# Replacing residues in a nanobody against a Mesorhizobium DUF2513 protein

A phenylalanine on a strand of the target stood out at this site, with several nanobody side chains gathered around its ring. The target was a DUF2513 domain-containing protein from an unclassified Mesorhizobium, and the binder was a 116-residue nanobody. Every structure and binding effect described here was predicted by computation, not measured.

Target sequence: MFAICASNSLCSLCQLCRLQRVFRIRRLRWLRHIQMKRDPDLIRKLLLRFEKTEEIRLSRPDLATDGYSEEQVRLHLDLLEEKGWLDHHIVQMGMTRFDTGYRPTHDGYDFLDSVRDPQIWEKTKQGARKVGALSLDVLSDIAKGIIKKRIADLSGVEVEF

Starting nanobody: QVQLQESGGGLVQAGGSLRLSCAASGNIIKNYVVGWYRQAPGKEREFVAGIFRSRTNYADSVKGRFTISRDNAKNTVYLQMNSLKPEDTAVYYCAAYDLRTYKRYWGQGTQVTVSS

Computed backbone of the complex, before any changes:
């Protein structure tokens, strides 16, 4: 779709075509920026996939998620790996590397445990939107805070995480 | 922890075939990266073939002649060896790499001898 204007070069040297080209480039960057934004629901959905399988590792194709592009999923897997919530392991055998896929780390499971409950998850997202930050650290801190408050409300005992 | 037992070795004439088996116990083999290695007298152990899920890899010296496969129901990995040559003579070892602990487990080996 987007390659038509670039490959066909129908927009030659007229001033109106230049303005339309600039406008289209800005629109395309806006769309790519939206697609590349962190999506907290995708982060949670990816981690939940490991609880729905008998496999101890899932490959990138196994982690395809309805409503998200392959590029969105790849970006979020990279973010989860960089954070240390997913482990991506490759085994060398002879001259070939076996990509064994992804597995949640201890920290990844701890986050998932915090947000598995949909009510906690919705409150976590609301808190993240109020502070205007969607980083994994912010999501984790908010979820932990919600759990601490719930424990205190139910038992009267303050819990440190 | 997995325990591996190789079988199926023996004496065979050049051009013949053998099928080696690597039976696993103590854990489910589908959760491992499994490989076959071989060691000829006076030489270092060398990689032969590996399998993980549906993906396979072979040493150049055996490509087209050897096939690795897995039967999850029998918890067993196979090495089908066709068009055998005297230089294939070695002790063949099965190895399993645990994807949870990153430990490697070895079988005791099975002798394959290919006569001229």
């Amino acid at each position: 779709m987007f390659a038509i204007c670039a490959s066909n070069s129908l927009c030659s040297l007229c001033q109106l075509c230049r303005l339309q080209r600039v406008f289209r480039i800005r629109r395309l960057r806006w769309l790519r920026h939206i697609q590349m934004k962190r999506d907290p629901d995708l982060i949670r959905k990816l981690l939940l996939r490991f609880e729905k399988t008998e496999e101890i590792r899932l490959s990138r194709p196994d982690l395809a998620t309805d409503g998200y592009s392959e590029e969105q999923v790849r970006l979020h897997l990279d973010l989860l790996e960089e954070k240390g919530w997913l482990d991506h392991h490759i085994v060398q055998m002879g001259m070939t590397r076996f990509d064994t896929g992804y597995r949640p780390t201890h920290d990844g499971y701890d986050f998932l445990d915090s947000v598995r409950d949909p009510q906690i998850w919705e409150k976590t997202k609301q808190g993240a939107r109020k502070v205007g930050a969607l980083s994994l650290d912010v999501l984790s801190d908010i979820a932990k805070g919600i759990i601490k408050k719930r424990i205190a409300d139910l038992s009267g005992v303050e819990v440190e995480f | 922890q997995v325990q591996l037992q190789e079988s199926g070795g023996g004496l065979v004439q050049a051009g013949g075939s053998l099928r080696l088996s690597c039976a696993a116990s103590g854990n489910i083999i589908k959760n491992y990266v499994v490989g076959w290695y071989r060691q000829a007298p006076g030489k270092e152990r060398e990689f032969v073939a590996g399998i993980f899920r549906s993906r396979t890899n072979y040493a150049d010296s055996v490509k087209g002649r050897f096939t690795i496969s897995r039967d999850n129901a029998k918890n067993t990995v196979y090495l089908q060896m066709n068009s055998l040559k005297p230089e294939d003579t070695a002790v063949y070892y099965c190895a399993a790499y645990d994807l949870r602990t990153y430990k490697r487990y070895w079988g005791q080996g099975t002798q394959v001898t290919v006569s001229s």

Residues are numbered sequentially along each chain, not by an antibody scheme. Each candidate was made from the best design so far, the incumbent, and compared with it.

Candidate 1. Y102K replaced a CDR3 tyrosine that hydrogen-bonded to target R57, D87 and R103 and rested against H89. The variant was predicted to bind more tightly than the starting design and became the incumbent. The lysine kept the H89 contact and formed a salt bridge with target D87. That pairing probably outweighed both the nearby positive charge of target R57 and the loss of a bridge between binder K30 and target E54.

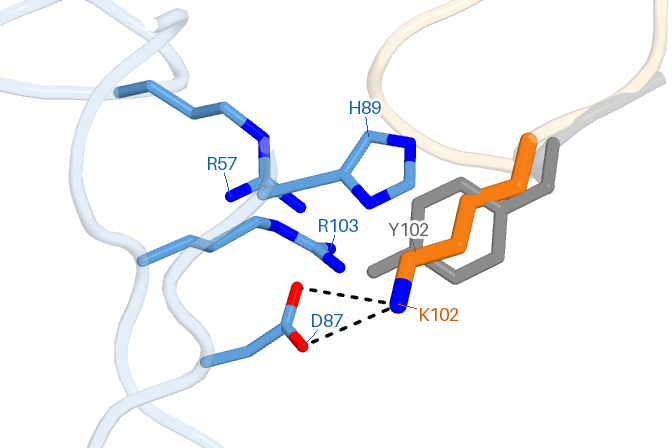
Y102K is shown with the old side chain in gray, the new one in orange, and target R57, D87, H89 and R103 in blue. In every panel, a dashed line is a polar contact in that particular model; the text follows the consensus of the predictions, so the two can differ.

Candidate 2. N31D/N57K changed two asparagines, one in CDR1 touching target I56 and one in CDR2 touching target T96. Predicted binding improved, and both replacements were carried forward. D31 still lay against I56, while K57 met target R97 and F98 and hydrogen-bonded to the R97 backbone. Binder R53 lost its salt bridge to target D62. The lysine's longer reach may have helped, but neither replacement was tried alone.

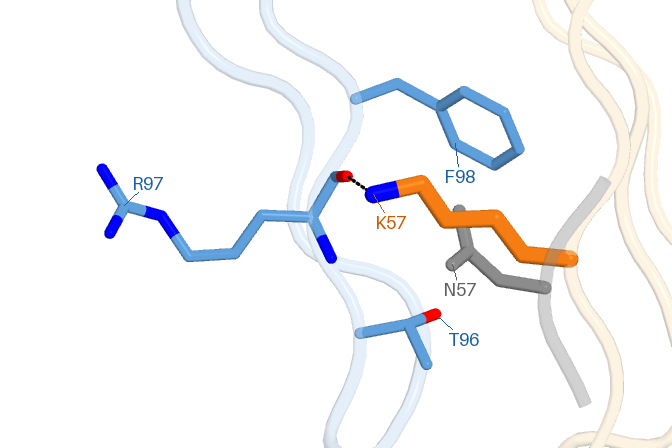
N57K is shown with target T96, R97 and F98.

Candidate 3. F52H altered the CDR2 ring that lay against target F98 and T100. The variant was expected to bind about as well, so the incumbent stayed. Histidine kept both contacts, suggesting that a smaller, more polar ring could serve here. Binder R53 regained target D62 but gave up a salt bridge to E55 and a hydrogen bond to the R57 backbone.

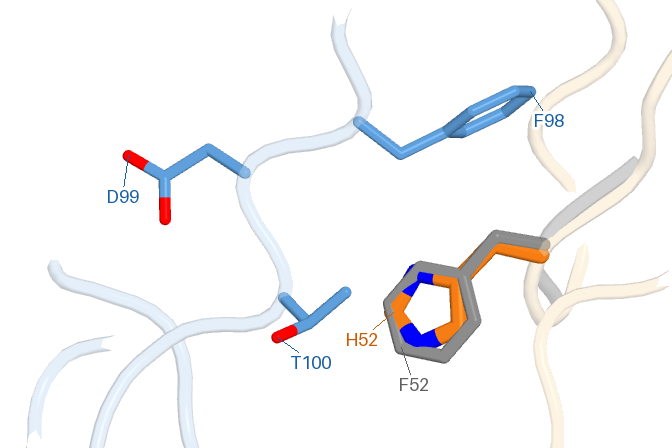
F52H is shown beside target F98, D99 and T100.

Candidate 4. I51L/F52G replaced the same ring along with its neighbour, an isoleucine that only grazed target F98. According to the structural model, the pair decreased binding, and it was dropped. Both new residues made scant contact with F98. Binder R55 lost its hydrogen bond to the target D99 backbone, and binder L99 parted from target R57. Removing the ring was the likelier cause, although the two effects were not separated.

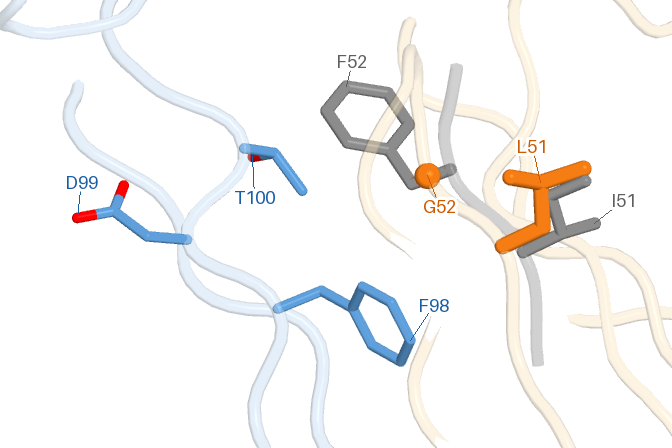
I51L/F52G is shown with target F98, D99 and T100.

Candidate 5. G50L added a side chain to a CDR2 glycine that lay just within reach of target M93 and F98. Set against the incumbent, its computed binding was inferior. Leucine did meet F98, and binder Y37 and F52 gained contacts. However, binder V33 lost target V91, binder F47 lost M93, and binder R53 lost its backbone hydrogen bond. The added bulk seemed to make its own contact at the expense of the surrounding fit.

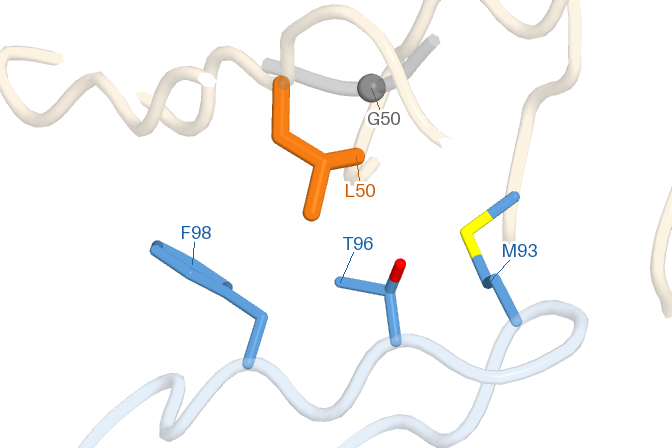
G50L is shown among target M93, T96 and F98.

Candidate 6. F52W enlarged the binder ring resting on target F98 and T100. It appeared to have no real effect on predicted binding and was not kept. Tryptophan touched the same two residues, so the position apparently had room for a larger aromatic group but offered it no further benefit.

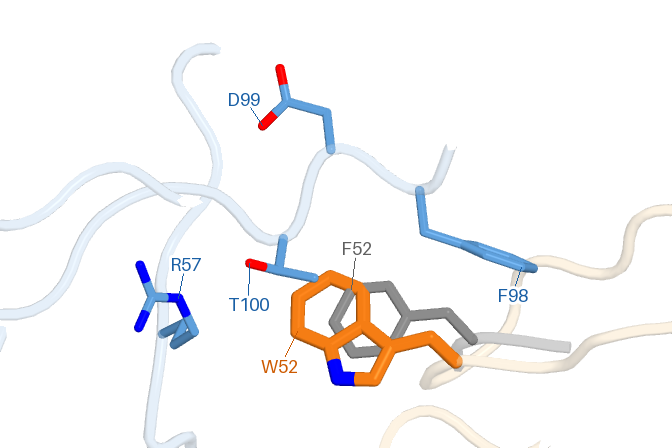
F52W is shown with target R57, F98, D99 and T100.

Candidate 7. G35R put arginine in place of a CDR1 glycine that lightly brushed target M93. The variant was predicted to bind far more loosely than the incumbent. No reliable arrangement of the complex emerged, so there were no new contacts to read. A long, charged side chain plausibly could not fit beside this nonpolar part of the target.

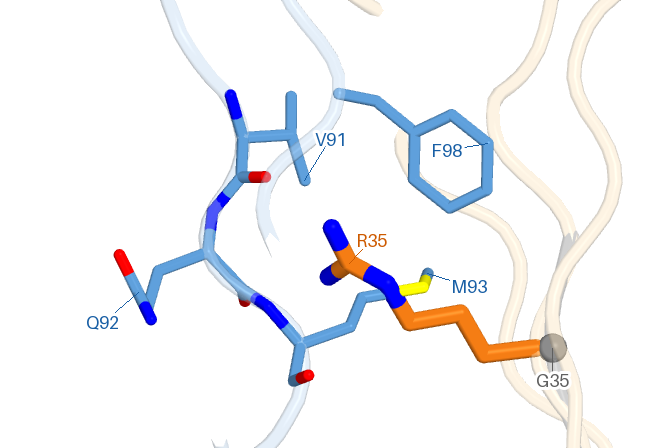
The G35R variant is laid onto the earlier design's pose, with target V91, Q92, M93 and F98.

Candidate 8. R55K/R100E changed two binder arginines. R55 in CDR2 hydrogen-bonded to the target D99 backbone, while R100 in CDR3 touched target I56 and sat near the like charge of R103. Computed binding was essentially unchanged, and the incumbent stood. E100 formed a salt bridge with R103 but left I56, and K55 only skimmed target F98 and D99. A gain may have cancelled a loss, or neither replacement may have mattered much.

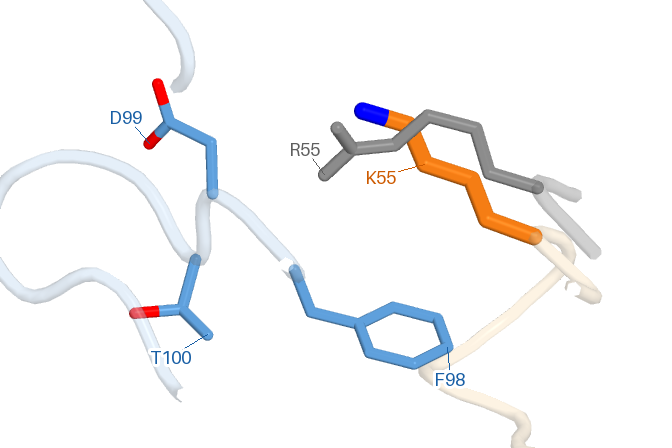
R55K is shown beside target F98, D99 and T100.

Candidate 9. Y97L replaced a CDR3 tyrosine that lay against target H89 and V91 and hydrogen-bonded to the histidine. The variant was predicted to bind worse. Leucine kept only V91. Binder K57 and R104 lost their hydrogen bonds to the target backbone at R97 and Q92, although binder R53 and R55 gained contacts. These wider shifts may have contributed, and the contacts did not single out a cause.

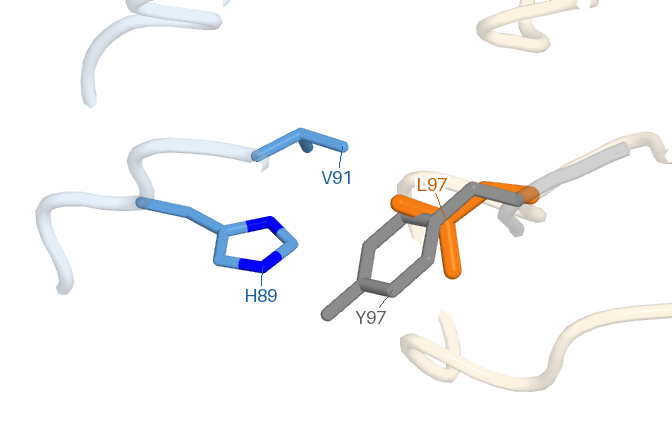
Y97L is shown with target H89 and V91.

Candidate 10. R55W exchanged the arginine bonded to the target D99 backbone for tryptophan. In the model, this decreased binding, and the arginine stayed. The new ring settled against target S59 without that hydrogen bond, while binder R53 regained target D62. Because lysine had been tolerated in candidate 8, albeit with a second replacement, added bulk or lost positive charge seemed a better explanation than the missing bond alone.

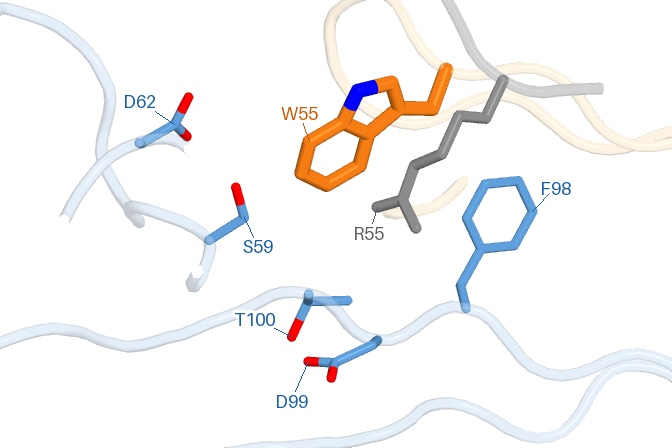
R55W is shown with target S59, D62, F98, D99 and T100.

Candidate 11. K57Q replaced the CDR2 lysine that touched target R97 and F98 and bonded to the R97 backbone. Compared with the incumbent, its predicted binding was far inferior. Glutamine preserved the hydrogen bond and the F98 contact, but the interface rearranged. Binder Y37, F52 and R53 gained packing, while R53 lost its backbone bond and binder K102 lost its bridge to target D87. The lysine's charge or length may therefore have helped to hold the whole binder in position.

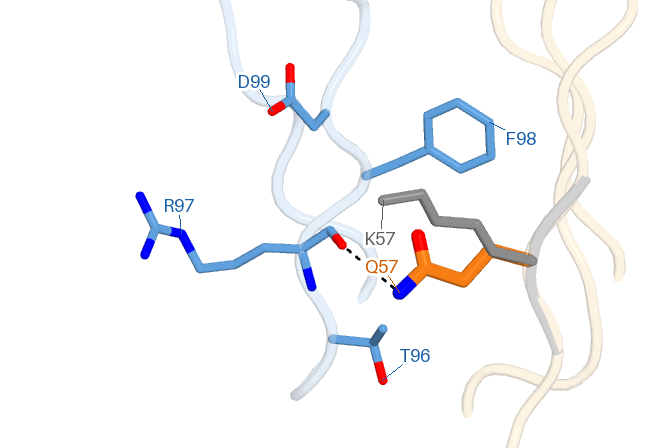
K57Q is shown with the old binder laid onto the new pose, beside target T96, R97, F98 and D99.

Candidate 12. F52I/K57W changed two binder residues that touched target F98, with the phenylalanine also reaching T100 and the lysine R97. The pair appeared to impair predicted binding severely and was discarded. The complex could not be modelled with confidence. Losing the lysine fitted the previous result as an explanation, but the missing ring at binder position 52 could also have contributed.

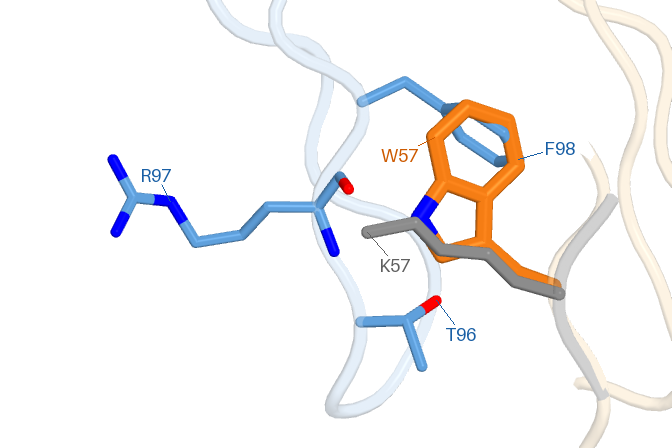
K57W is shown with the variant laid onto the earlier design's pose, beside target T96, R97 and F98.

Candidate 13. L99N replaced a CDR3 leucine that lay against target R57 and T100 and hydrogen-bonded to R57 through its own backbone. The variant was predicted to be on par with the incumbent, which stayed. Asparagine retained all of these contacts, suggesting that a nonpolar side chain was not required. Binder Y97 traded target H89 for M93, and binder R104 lost its bond to target Q92, with no evident net cost.

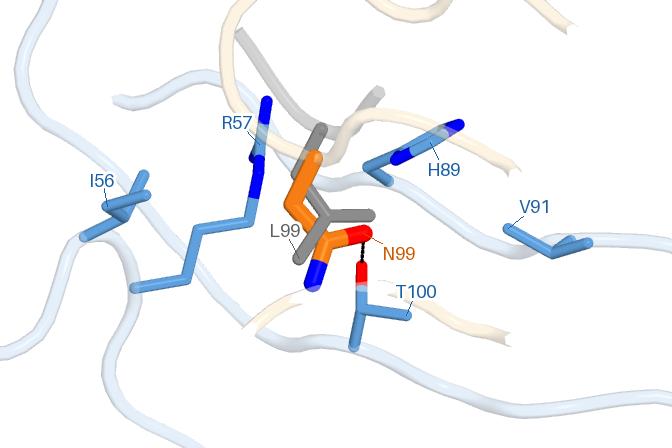
L99N is shown among target I56, R57, H89, V91 and T100.

Candidate 14. R53K altered a CDR2 arginine that leaned on target E55, formed a salt bridge with it and bonded to the target R57 backbone. Modelled binding was about the same afterward, and the replacement was not adopted. Lysine kept only the salt bridge, so a positive charge near this acidic residue may have been enough.

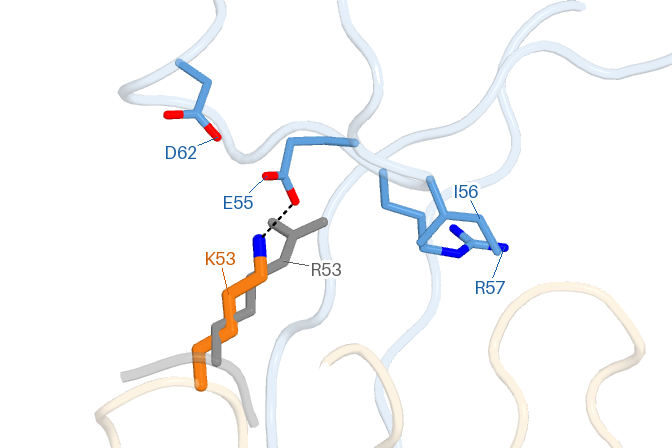
R53K is shown with target E55, I56, R57 and D62.

Candidate 15. G50F placed an aromatic ring at the glycine that faintly contacted target M93 and F98. The variant was expected to bind much worse, and it yielded no trustworthy pose. Together with G50L, this suggested that the space over binder position 50 was too small for a bulky side chain, however well its chemistry matched the nonpolar neighbours.

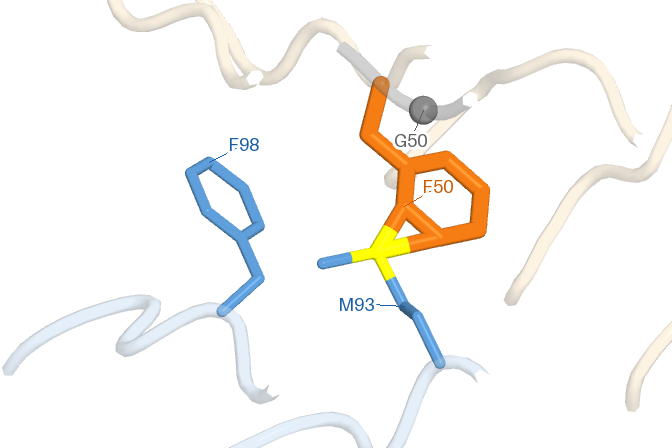
G50F is shown beside target M93 and F98.

Candidate 16. I51T changed the CDR2 isoleucine at the fringe of target F98. According to the model, it left binding unaffected, and the incumbent remained. Threonine made equally little contact. This tolerance supported the inference that the loss in candidate 4 came mainly from F52G.

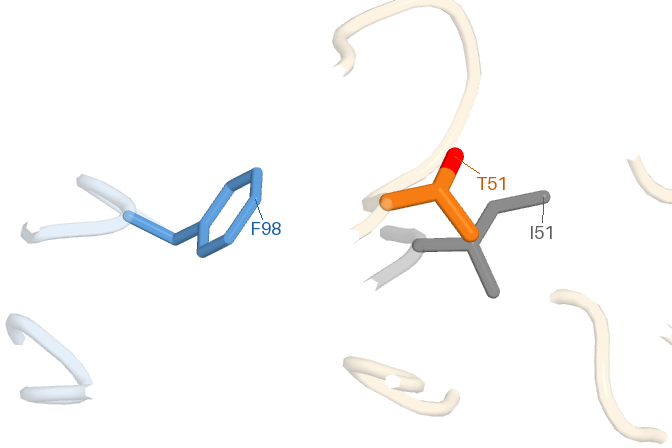
I51T is shown with target F98.

Candidate 17. R100Y replaced the CDR3 arginine that touched target I56 and lay near target R103. Set against the incumbent, its computed binding was indistinguishable, and it was not kept. Tyrosine rested against R103 in place of I56. As with R100E, removing the like-charge pairing brought no net gain, so the repulsion was probably mild.

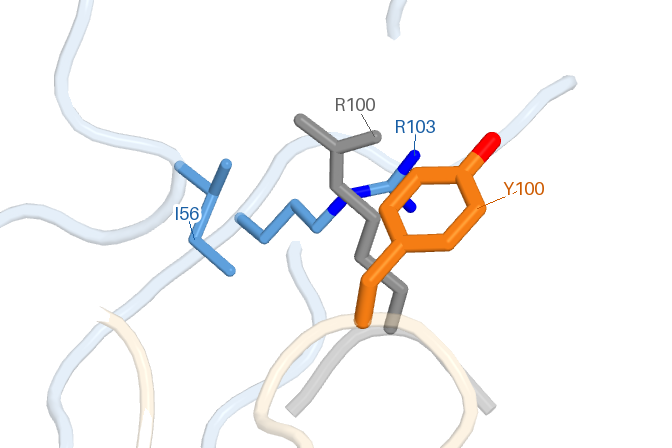
R100Y is shown beside target I56 and R103.

Candidate 18. Y97D put aspartate in place of the tyrosine that touched target V91 and H89 and hydrogen-bonded to the latter. It appeared to improve predicted binding, and the variant became the incumbent. Aspartate kept only V91, and binder R53 regained target D62, but both had also happened with Y97L. Unlike leucine, aspartate left the hydrogen bonds from binder K57 and R104 intact. Its small size or negative charge may have suited the surroundings, though its own contacts did not explain the gain.

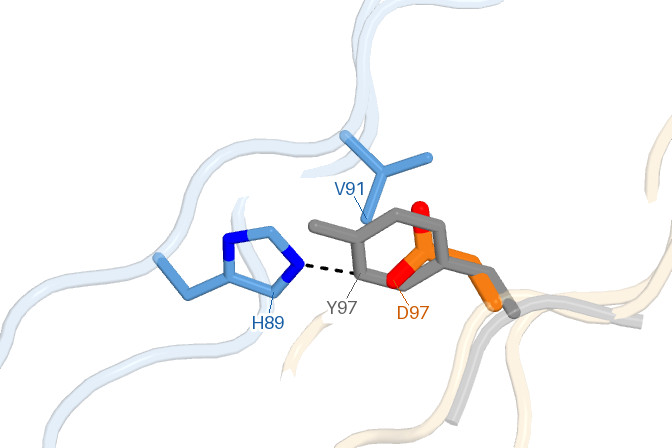
Y97D is shown with target H89 and V91.

The best design overall was candidate 18, which carried N31D/N57K/Y97D/Y102K. It was predicted to bind far better than the starting nanobody, and its interface was modelled with moderate confidence.

Final nanobody: QVQLQESGGGLVQAGGSLRLSCAASGNIIKDYVVGWYRQAPGKEREFVAGIFRSRTKYADSVKGRFTISRDNAKNTVYLQMNSLKPEDTAVYYCAADDLRTKKRYWGQGTQVTVSS

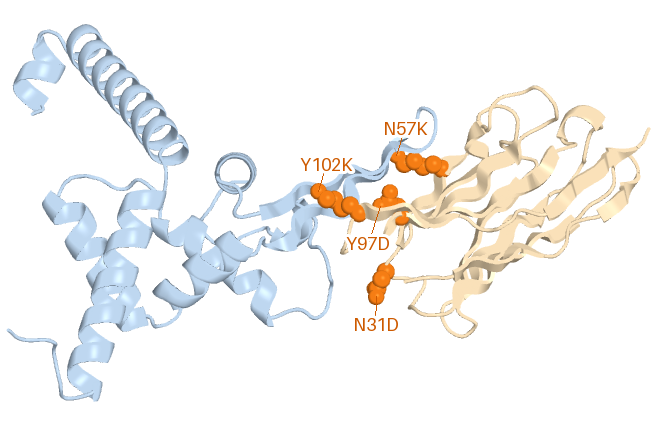
The whole final complex is shown with the target in pale blue, the binder in pale orange, and the side chains that differ from the start as orange spheres.

The predictions favored a binder that covered target V91, M93 and F98 with nonpolar side chains, supplied by binder V33, F47 and an aromatic ring at position 52, where phenylalanine, histidine and tryptophan performed alike. Around that patch they favored lysine at binder position 57, lying along target R97 and F98, and lysine at binder 102, paired with target D87. Either arginine or lysine served at binder 53, facing target E55. At binder 97, aspartate was preferred to tyrosine, and tyrosine to leucine. Binder D31 touched target I56, but its separate value was untested.

Binder positions 51, 99 and 100 tolerated replacement without predicted benefit. The changes to avoid, by these predictions, were bulky side chains at binder glycines 35 and 50, tryptophan at 55, giving up the lysine at 57 and, probably, removing the ring at 52.